User: An isoleucine offers its greasy side chain to the binder from a helix of my target, a HEAT repeat domain-containing protein from Rothia. How does this 69-residue minibinder sit around it?

Target: MNSQDVFEGLDTLMDSFIGGESSYQEISYFINESISGRDIDILDFLHEYIEDGIKNKDGDRIEFCIALSGLLKKDKFLLNVYKQLLCEGWHSRQEDIVDIIGCYGDASAVPVLIKCFDLKYDWLALNSFYSFHRKLMWTIRKVDSKNYKETLRSVSKKVSPKLKAELNQCIGK

Starting binder: SEEEEEEEAFEEAYAEAARRYLRAKRRRKRRLAAGESSDEDESEEAAEERYREFVREHRERQKEEYRQQ

Backbone model:
């Protein structure tokens, strides 16, 4: 079975999992069987799986990868790939990626977080970007601990007007 | 052991929360694409909140493990 057949098989299992027809134990077993005859580990497999999804601009694959990397405890080691995906418009997982950055990231993520205030995708536009911009500003405060006040001031005109008071709170006056 | 049983139970609950979250996101995406009612299903909102609680706890546990390495 070649790599493309394995990845499509995993996609099928993830679809079945969402539909209630398969279990996480079946998914875990499939992944372990897929790597057992190879000189790679689970993290190597996840890198291959997500890179194939990136090559094909497969938004569902990104959703699957984020769920799997969380369950398999590999989020930290995929952080750089997720940062590269953050501003891509062919998937809709921007908020999930910002959460991962908030947990494991540092100030090196600040440029991509700033860029996010320019994103205008329909799935982020709900309630005048309230949810997305709120997540961005608090994540900036967390990862840009030395310089967040200046950073947040630099994007303040781009932040959802519904967040004006909370932005002032986030800056710490 | 109790620790192993607790870990398995947490993992099972996390996986179930992830399943419900992914299903809720797909339902919402389908409704929006079809131009149907934008009324939020409270069960979908609850599934999203529950998933984020498990993710937050899971990631905090993982961060503690990294510090001990």
């Amino acid at each position: 079975m070649n790599s493309q057949d394995v990845f499509e098989g995993l996609d099928t299992l993830m679809d079945s999992f969402i539909g209630g027809e398969s279990s996480y134990q079946e998914i875990s077993y499939f992944i372990n069987e897929s790597i057992s005859g190879r000189d790679i580990d689970i993290l190597d497999f996840l890198h291959e799986y997500i890179e194939d999804g990136i090559k094909n601009k497969d938004g569902d694959r990104i959703e699957f990868c984020i769920a799997l990397s969380g369950l398999l405890k590999k989020d930290k080691f995929l952080l750089n790939v997720y940062k590269q995906l953050l501003c891509e418009g062919w998937h809709s997982r921007q908020e999930d990626i910002v959460d991962i950055i908030g947990c494991y990231g540092d100030a090196s993520a600040v440029p991509v977080l700033i860029k996010c205030f320019d994103l205008k995708y329909d799935w982020l536009a709900l309630n005048s970007f309230y949810s997305f911009h709120r997540k961005l500003m608090w994540t900036i405060r967390k990862v840009d601990s030395k310089n967040y006040k200046e950073t947040l001031r630099s994007v303040s005109k781009k932040v959802s007007p519904k967040l004006k008071a909370e932005l002032n709170q986030c800056i710490g006056k | 052991s109790e620790e192993e049983e607790e870990e398995e139970a947490f993992e099972e609950a996390y996986a179930e929360a992830a399943r419900r979250y992914l299903r809720a996101k797909r339902r919402r995406k389908r409704r929006l694409a079809a131009g149907e009612s934008s009324d939020e299903d409270e069960s979908e909102e609850a599934a999203e909140e529950r998933y984020r609680e498990f993710v937050r706890e899971h990631r905090e546990r993982q961060k503690e493990e990294y510090r001990q390495q």

Advisor: That residue is the target's Ile18, and Arg19, Leu22, Arg23 and Arg26 of the binder's first helix gather against it. The binder's second helix lies across the target's Lys73, Asp75, Phe77 and Tyr104. All structures and binding effects here are computed predictions, with no laboratory measurement behind them. Each step is compared with the incumbent, meaning the best design so far.

User: What does Leu22Ala + His58Arg do to the binder?

Advisor: The predicted effect is strongly negative. In the incumbent, Leu22 rests against the target's Ile18 and Glu63, while His58, in the second helix, hydrogen-bonds to the backbone of target Gly70 and leans on Lys73. The variant cannot be placed reliably. Losing the leucine's nonpolar bulk could be responsible, as could bringing arginine near a lysine, but this step cannot separate them.

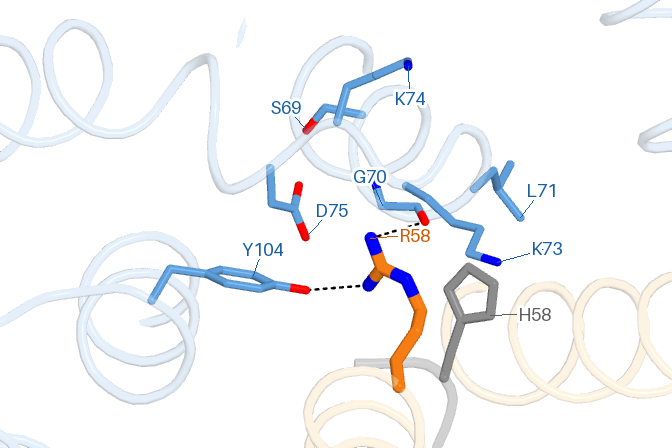
His58Arg near target Gly70, Leu71 and Lys73, with the old side chain gray, the new one orange and target residues blue. These views use one predicted model apiece and draw its polar contacts as dashes; the text counts only contacts that most of the models share.

User: And Tyr14Phe + Arg59Ala?

Advisor: This pair is disfavored by the calculation. Phe14, in the first helix, keeps the tyrosine's packing against target Gly70 and Leu71. Ala59, in the second, still meets target Cys103 and Tyr104 but gives up Ile100 and a salt bridge to Asp75. That bridge is a plausible cause, although other contacts also rearrange and neither change is tested alone.

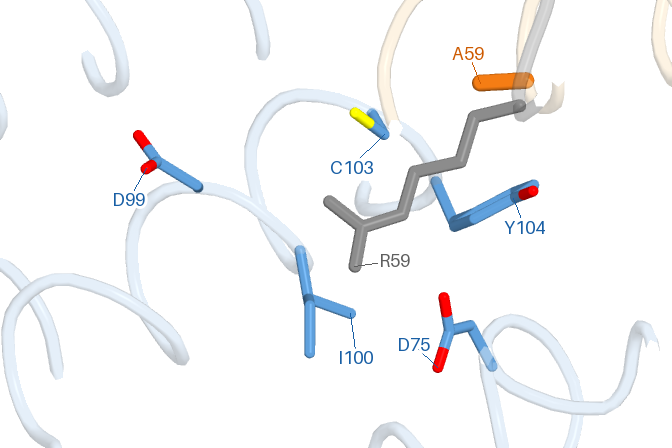
Arg59Ala with target Asp75, Ile100, Cys103 and Tyr104.

User: How does Glu12Asp + Arg26Asn fare?

Advisor: It is predicted to destabilize the complex severely, and no dependable pose emerges. Both positions lie in the first helix, where Glu12 only grazes target Gln25, whereas Arg26 pairs with target Asp15 and lies against Ile18 and Phe64. Short, neutral asparagine is therefore the likelier culprit, though that is an inference.

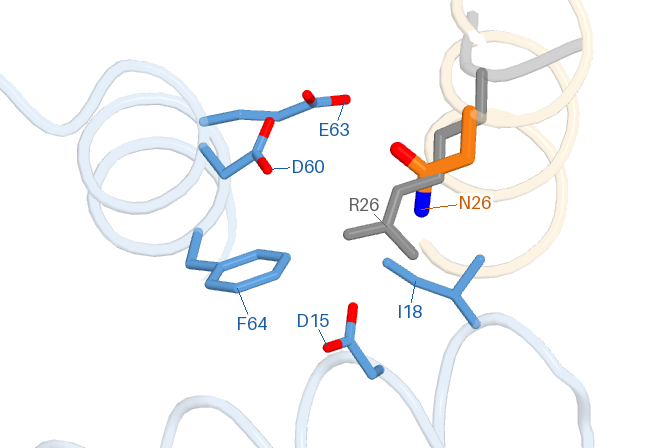
Arg26Asn with target Asp15, Ile18 and Phe64.

User: What about His58Trp?

Advisor: The modelled interface improves, and this variant becomes the incumbent. Like histidine, tryptophan has a ring NH, and it preserves both the hydrogen bond to the target's Gly70 backbone and the contact with Lys73. Its broader ring may cover the lysine's carbon chain better. The contacts alone do not explain the gain, especially as binder Arg59 loses touch with target Ile100.

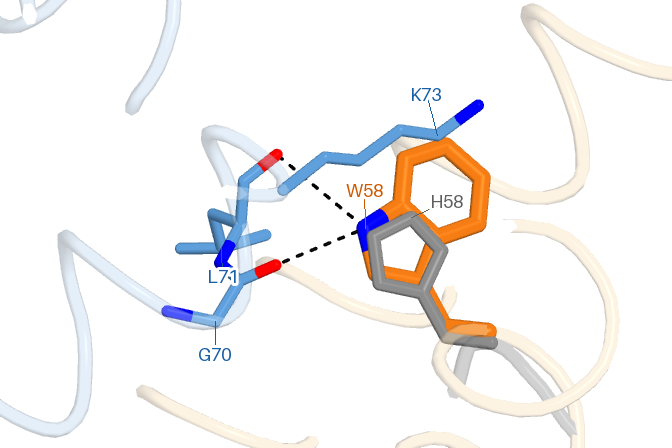
His58Trp beside target Gly70, Leu71 and Lys73.

User: With Trp58 in place, what comes of Glu7Gln + Tyr21Lys?

Advisor: These first-helix changes are predicted to be very harmful, leaving the binder without a credible placement. In the incumbent, Glu7 forms a salt bridge with target Lys73, and Tyr21 hydrogen-bonds to target Arg93 and Asp96. Glutamine removes the charge needed for that bridge. Lysine might suit the aspartate but repel the arginine, whereas a tyrosine hydroxyl can partner both. Either change could account for the loss.

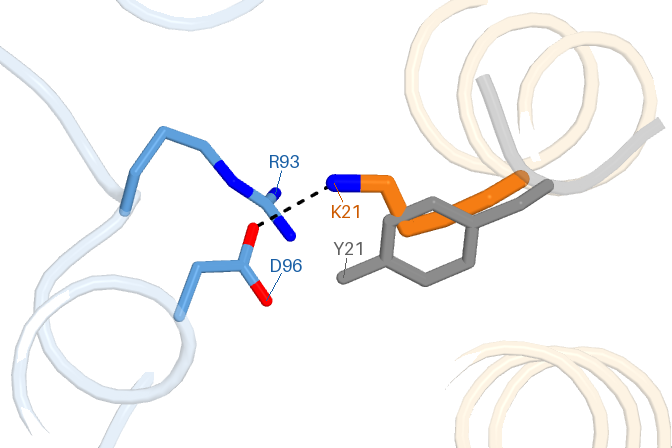
Tyr21Lys beside target Arg93 and Asp96.

User: What happens with Ser38Leu?

Advisor: The predicted effect is neutral, so the incumbent stays. Ser38 sits in the binder's loop with no lasting target contact, and leucine only brushes target Leu126, probably burying too little surface to matter.

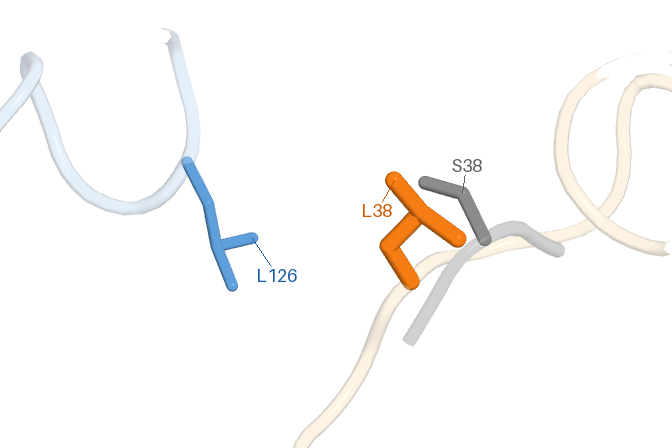
Ser38Leu with target Leu126.

User: And its neighbor, Asp39Glu?

Advisor: It is predicted to be harmless, but brings no advantage and is not kept. Neither acid engages the target from this loop position. Hydrogen bonds from binder Tyr21 to target Arg93 and from binder Arg23 to the target's Ile18 backbone drop out, at no evident cost.

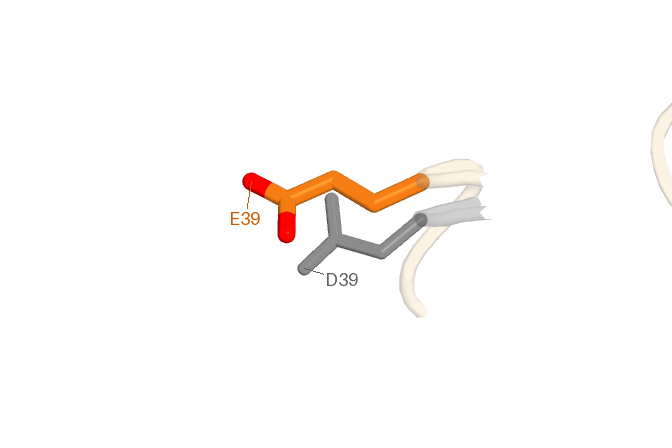
Asp39Glu, with no target residue near enough to be drawn.

User: How does the calculation treat Arg19Trp?

Advisor: It disfavors the change heavily. From the first helix, Arg19 hydrogen-bonds to the target backbone at Phe17 and Ser22 while lying against Phe17 and Ile18. With tryptophan, the pose becomes uncertain. A rigid ring presumably cannot reproduce arginine's combination of flexible reach and a tip rich in hydrogen-bond donors.

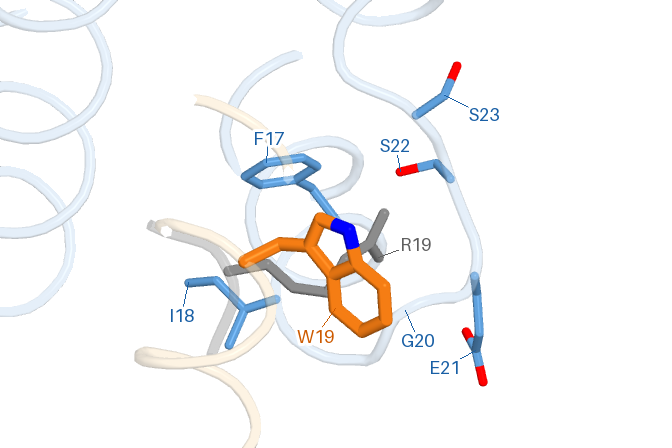
Arg19Trp with target Phe17, Ile18 and Ser22.

User: What does Gln62Phe do?

Advisor: The modelled interface deteriorates sharply. In the incumbent's second helix, Gln62 rests on target Lys73 and hydrogen-bonds to its backbone and to Tyr104. Phenylalanine keeps the packing but can form neither bond, which suggests that the polar amide is what this spot needs.

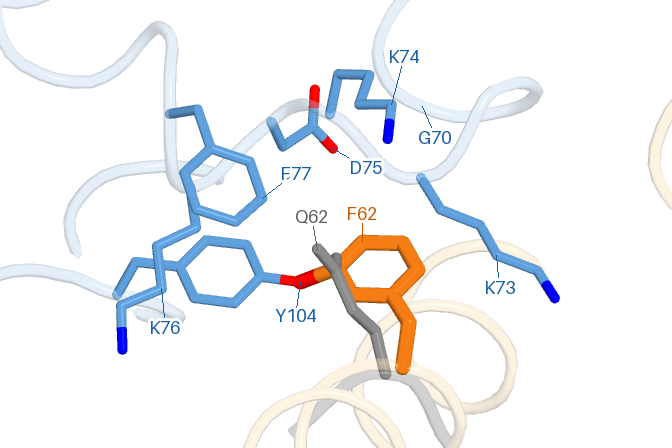
Gln62Phe among target Lys73, Phe77 and Tyr104.

User: What about Arg59Trp?

Advisor: The predicted effect is negative. Arg59 bridges to target Asp75 and lies along Cys103 and Tyr104, whereas tryptophan settles against target Lys76 and the whole binder shifts. Binder Glu11, for instance, leaves target Tyr24 and replaces binder Glu7 as a partner of target Lys73. Both replacements tried at position 59 lose the Asp75 bridge, consistent with a need for positive charge there.

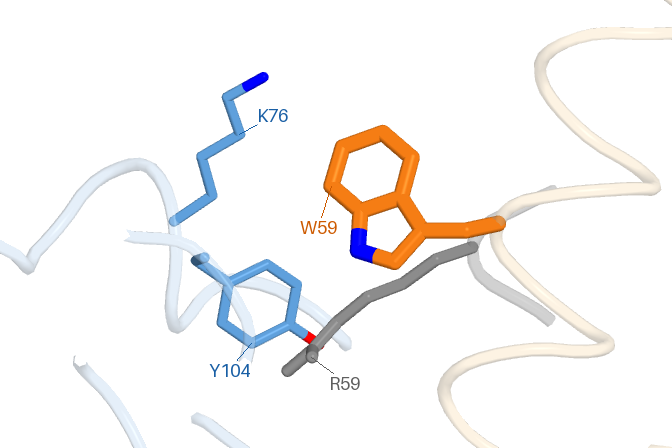
Arg59Trp near target Lys76 and Tyr104, with the old binder laid onto the new pose.

User: How does Lys29Asn turn out?

Advisor: The modelled interface is about as good as before, and the incumbent keeps its lysine. This first-helix residue forms a salt bridge with target Asp60, while asparagine merely skims target Glu63 and Ser92. That bridge appears dispensable, perhaps because water competes well for these charges.

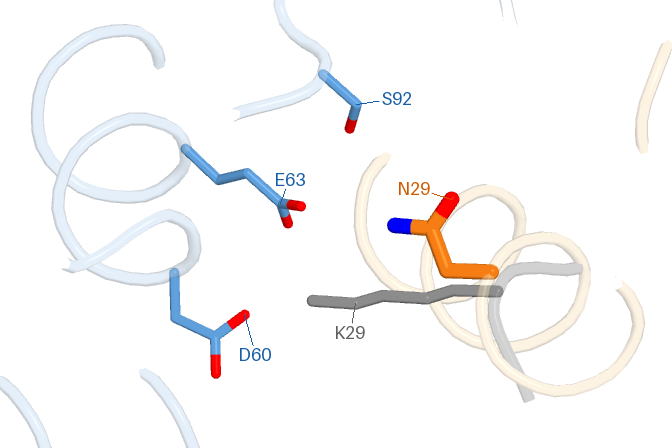
Lys29Asn with target Asp60, Glu63 and Ser92.

User: And Arg26Ser?

Advisor: That change is predicted to destabilize the complex greatly. Arginine's salt bridge to target Asp15 and its packing against Ile18 both vanish, and serine makes no steady contact in their place. This isolates what the earlier step with asparagine only suggests: Arg26 matters in its own right, probably through both length and charge.

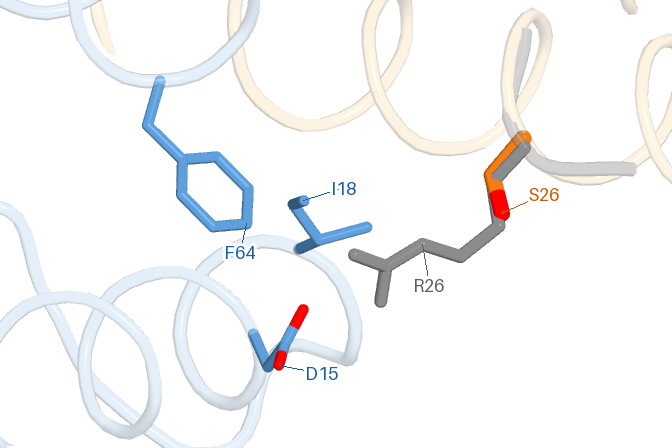
Arg26Ser with target Asp15, Ile18 and Phe64.

User: What is the effect of Glu12His?

Advisor: The calculation neither favors nor disfavors it, and it is not carried forward. Histidine, like glutamate, makes only glancing contact with target Gln25. Binder Arg19 picks up a contact with target Gly20, without apparent benefit.

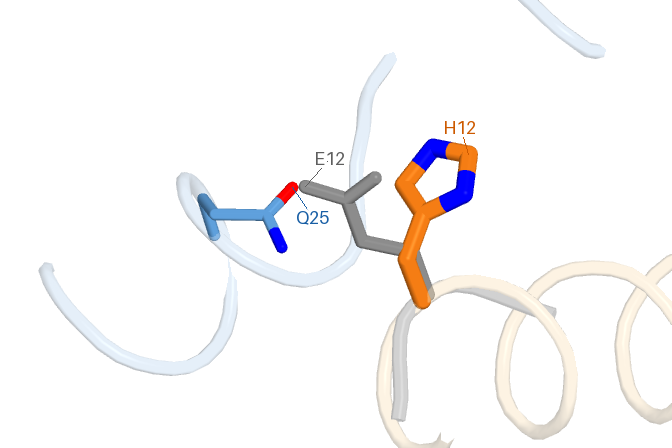
Glu12His beside target Gln25.

User: What happens with Lys25Trp?

Advisor: It is predicted to be highly harmful. Lys25, in the first helix, lies against target Arg93 despite their shared positive charge. Tryptophan would remove that repulsion, yet it yields no trustworthy pose. The ring may be too bulky for the space, though there are no reliable new contacts to confirm this.

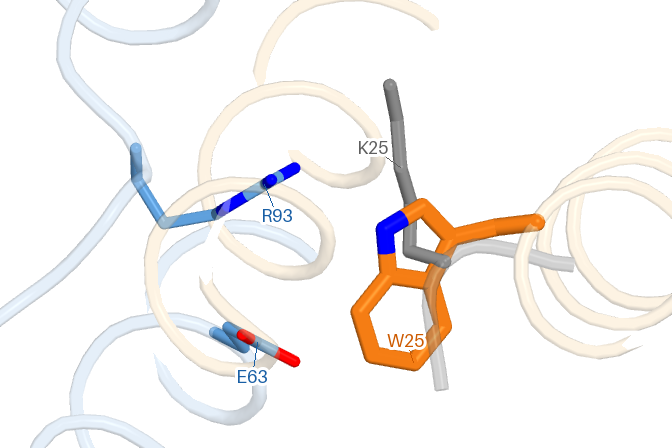
Lys25Trp near target Glu63 and Arg93, with the variant laid onto the earlier design's pose.

User: And Lys25Leu + Trp58Gly?

Advisor: Together they are predicted to be helpful, and both enter the incumbent. Leu25 fits against target Glu63 and Arg93 without the charge conflict, while Gly58 gives up the contacts with target Gly70 and Lys73. Elsewhere, binder Leu22 reaches target Ala67, binder Lys29 pairs with target Glu63, and binder Arg59 regains target Ile100. A moderately sized neutral residue at 25 may outweigh the loss at 58, but neither change is isolated, so the credit belongs to the pair.

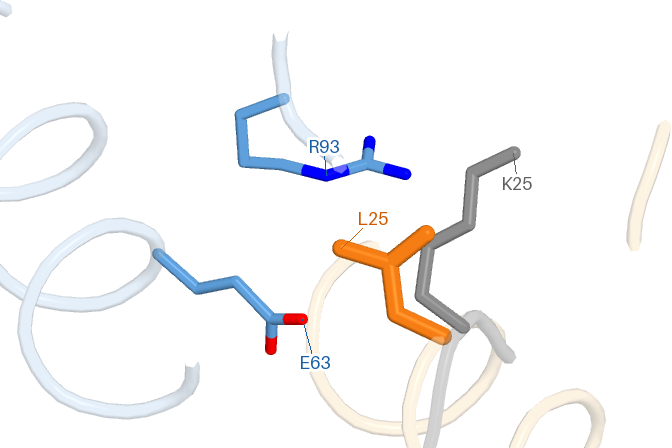
Lys25Leu with target Glu63 and Arg93.

User: Which design is best overall?

Advisor: It is the starting binder with Lys25Leu + His58Gly, glycine having replaced the interim Trp58. The calculation favors it by a wide margin over the start and models its interface with confidence.

Final binder: SEEEEEEEAFEEAYAEAARRYLRALRRRKRRLAAGESSDEDESEEAAEERYREFVREGRERQKEEYRQQ

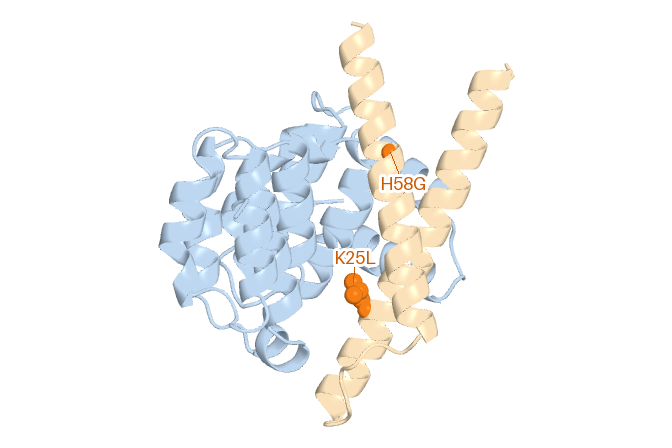
The whole final complex, with the target pale blue, the binder pale orange and the changes Lys25Leu + His58Gly marked by orange spheres.

User: So what does this target want from a binder?

Advisor: The predictions favor long side chains that combine packing with a well-matched polar tip. The clearest cases are binder Arg19 on the target backbone at Phe17 and Ser22, Arg26 on target Asp15 and Ile18, Arg59 on target Asp75, and Gln62 on target Lys73 and Tyr104. Replacing any of them alone worsens the modelled interface.

Beside target Arg93, the best design has a medium-sized nonpolar residue at binder position 25, though that evidence comes from a paired change. Position 58 is more open: tryptophan is favored over histidine, yet glycine serves alongside Leu25. Binder Glu7, Tyr21 and Leu22 seem worth keeping as an acid, a hydrogen-bonding aromatic and a nonpolar side chain, but are changed only in pairs. Binder Arg52, bridging to target Asp96 and Asp99, and Tyr66, against target Lys76 and Phe77, remain untested.

The changes tried at binder positions 12, 29, 38 and 39 make little predicted difference. What the predictions argue against is shortening Arg26, or putting a bulky aromatic ring at binder position 19, 25, 59 or 62.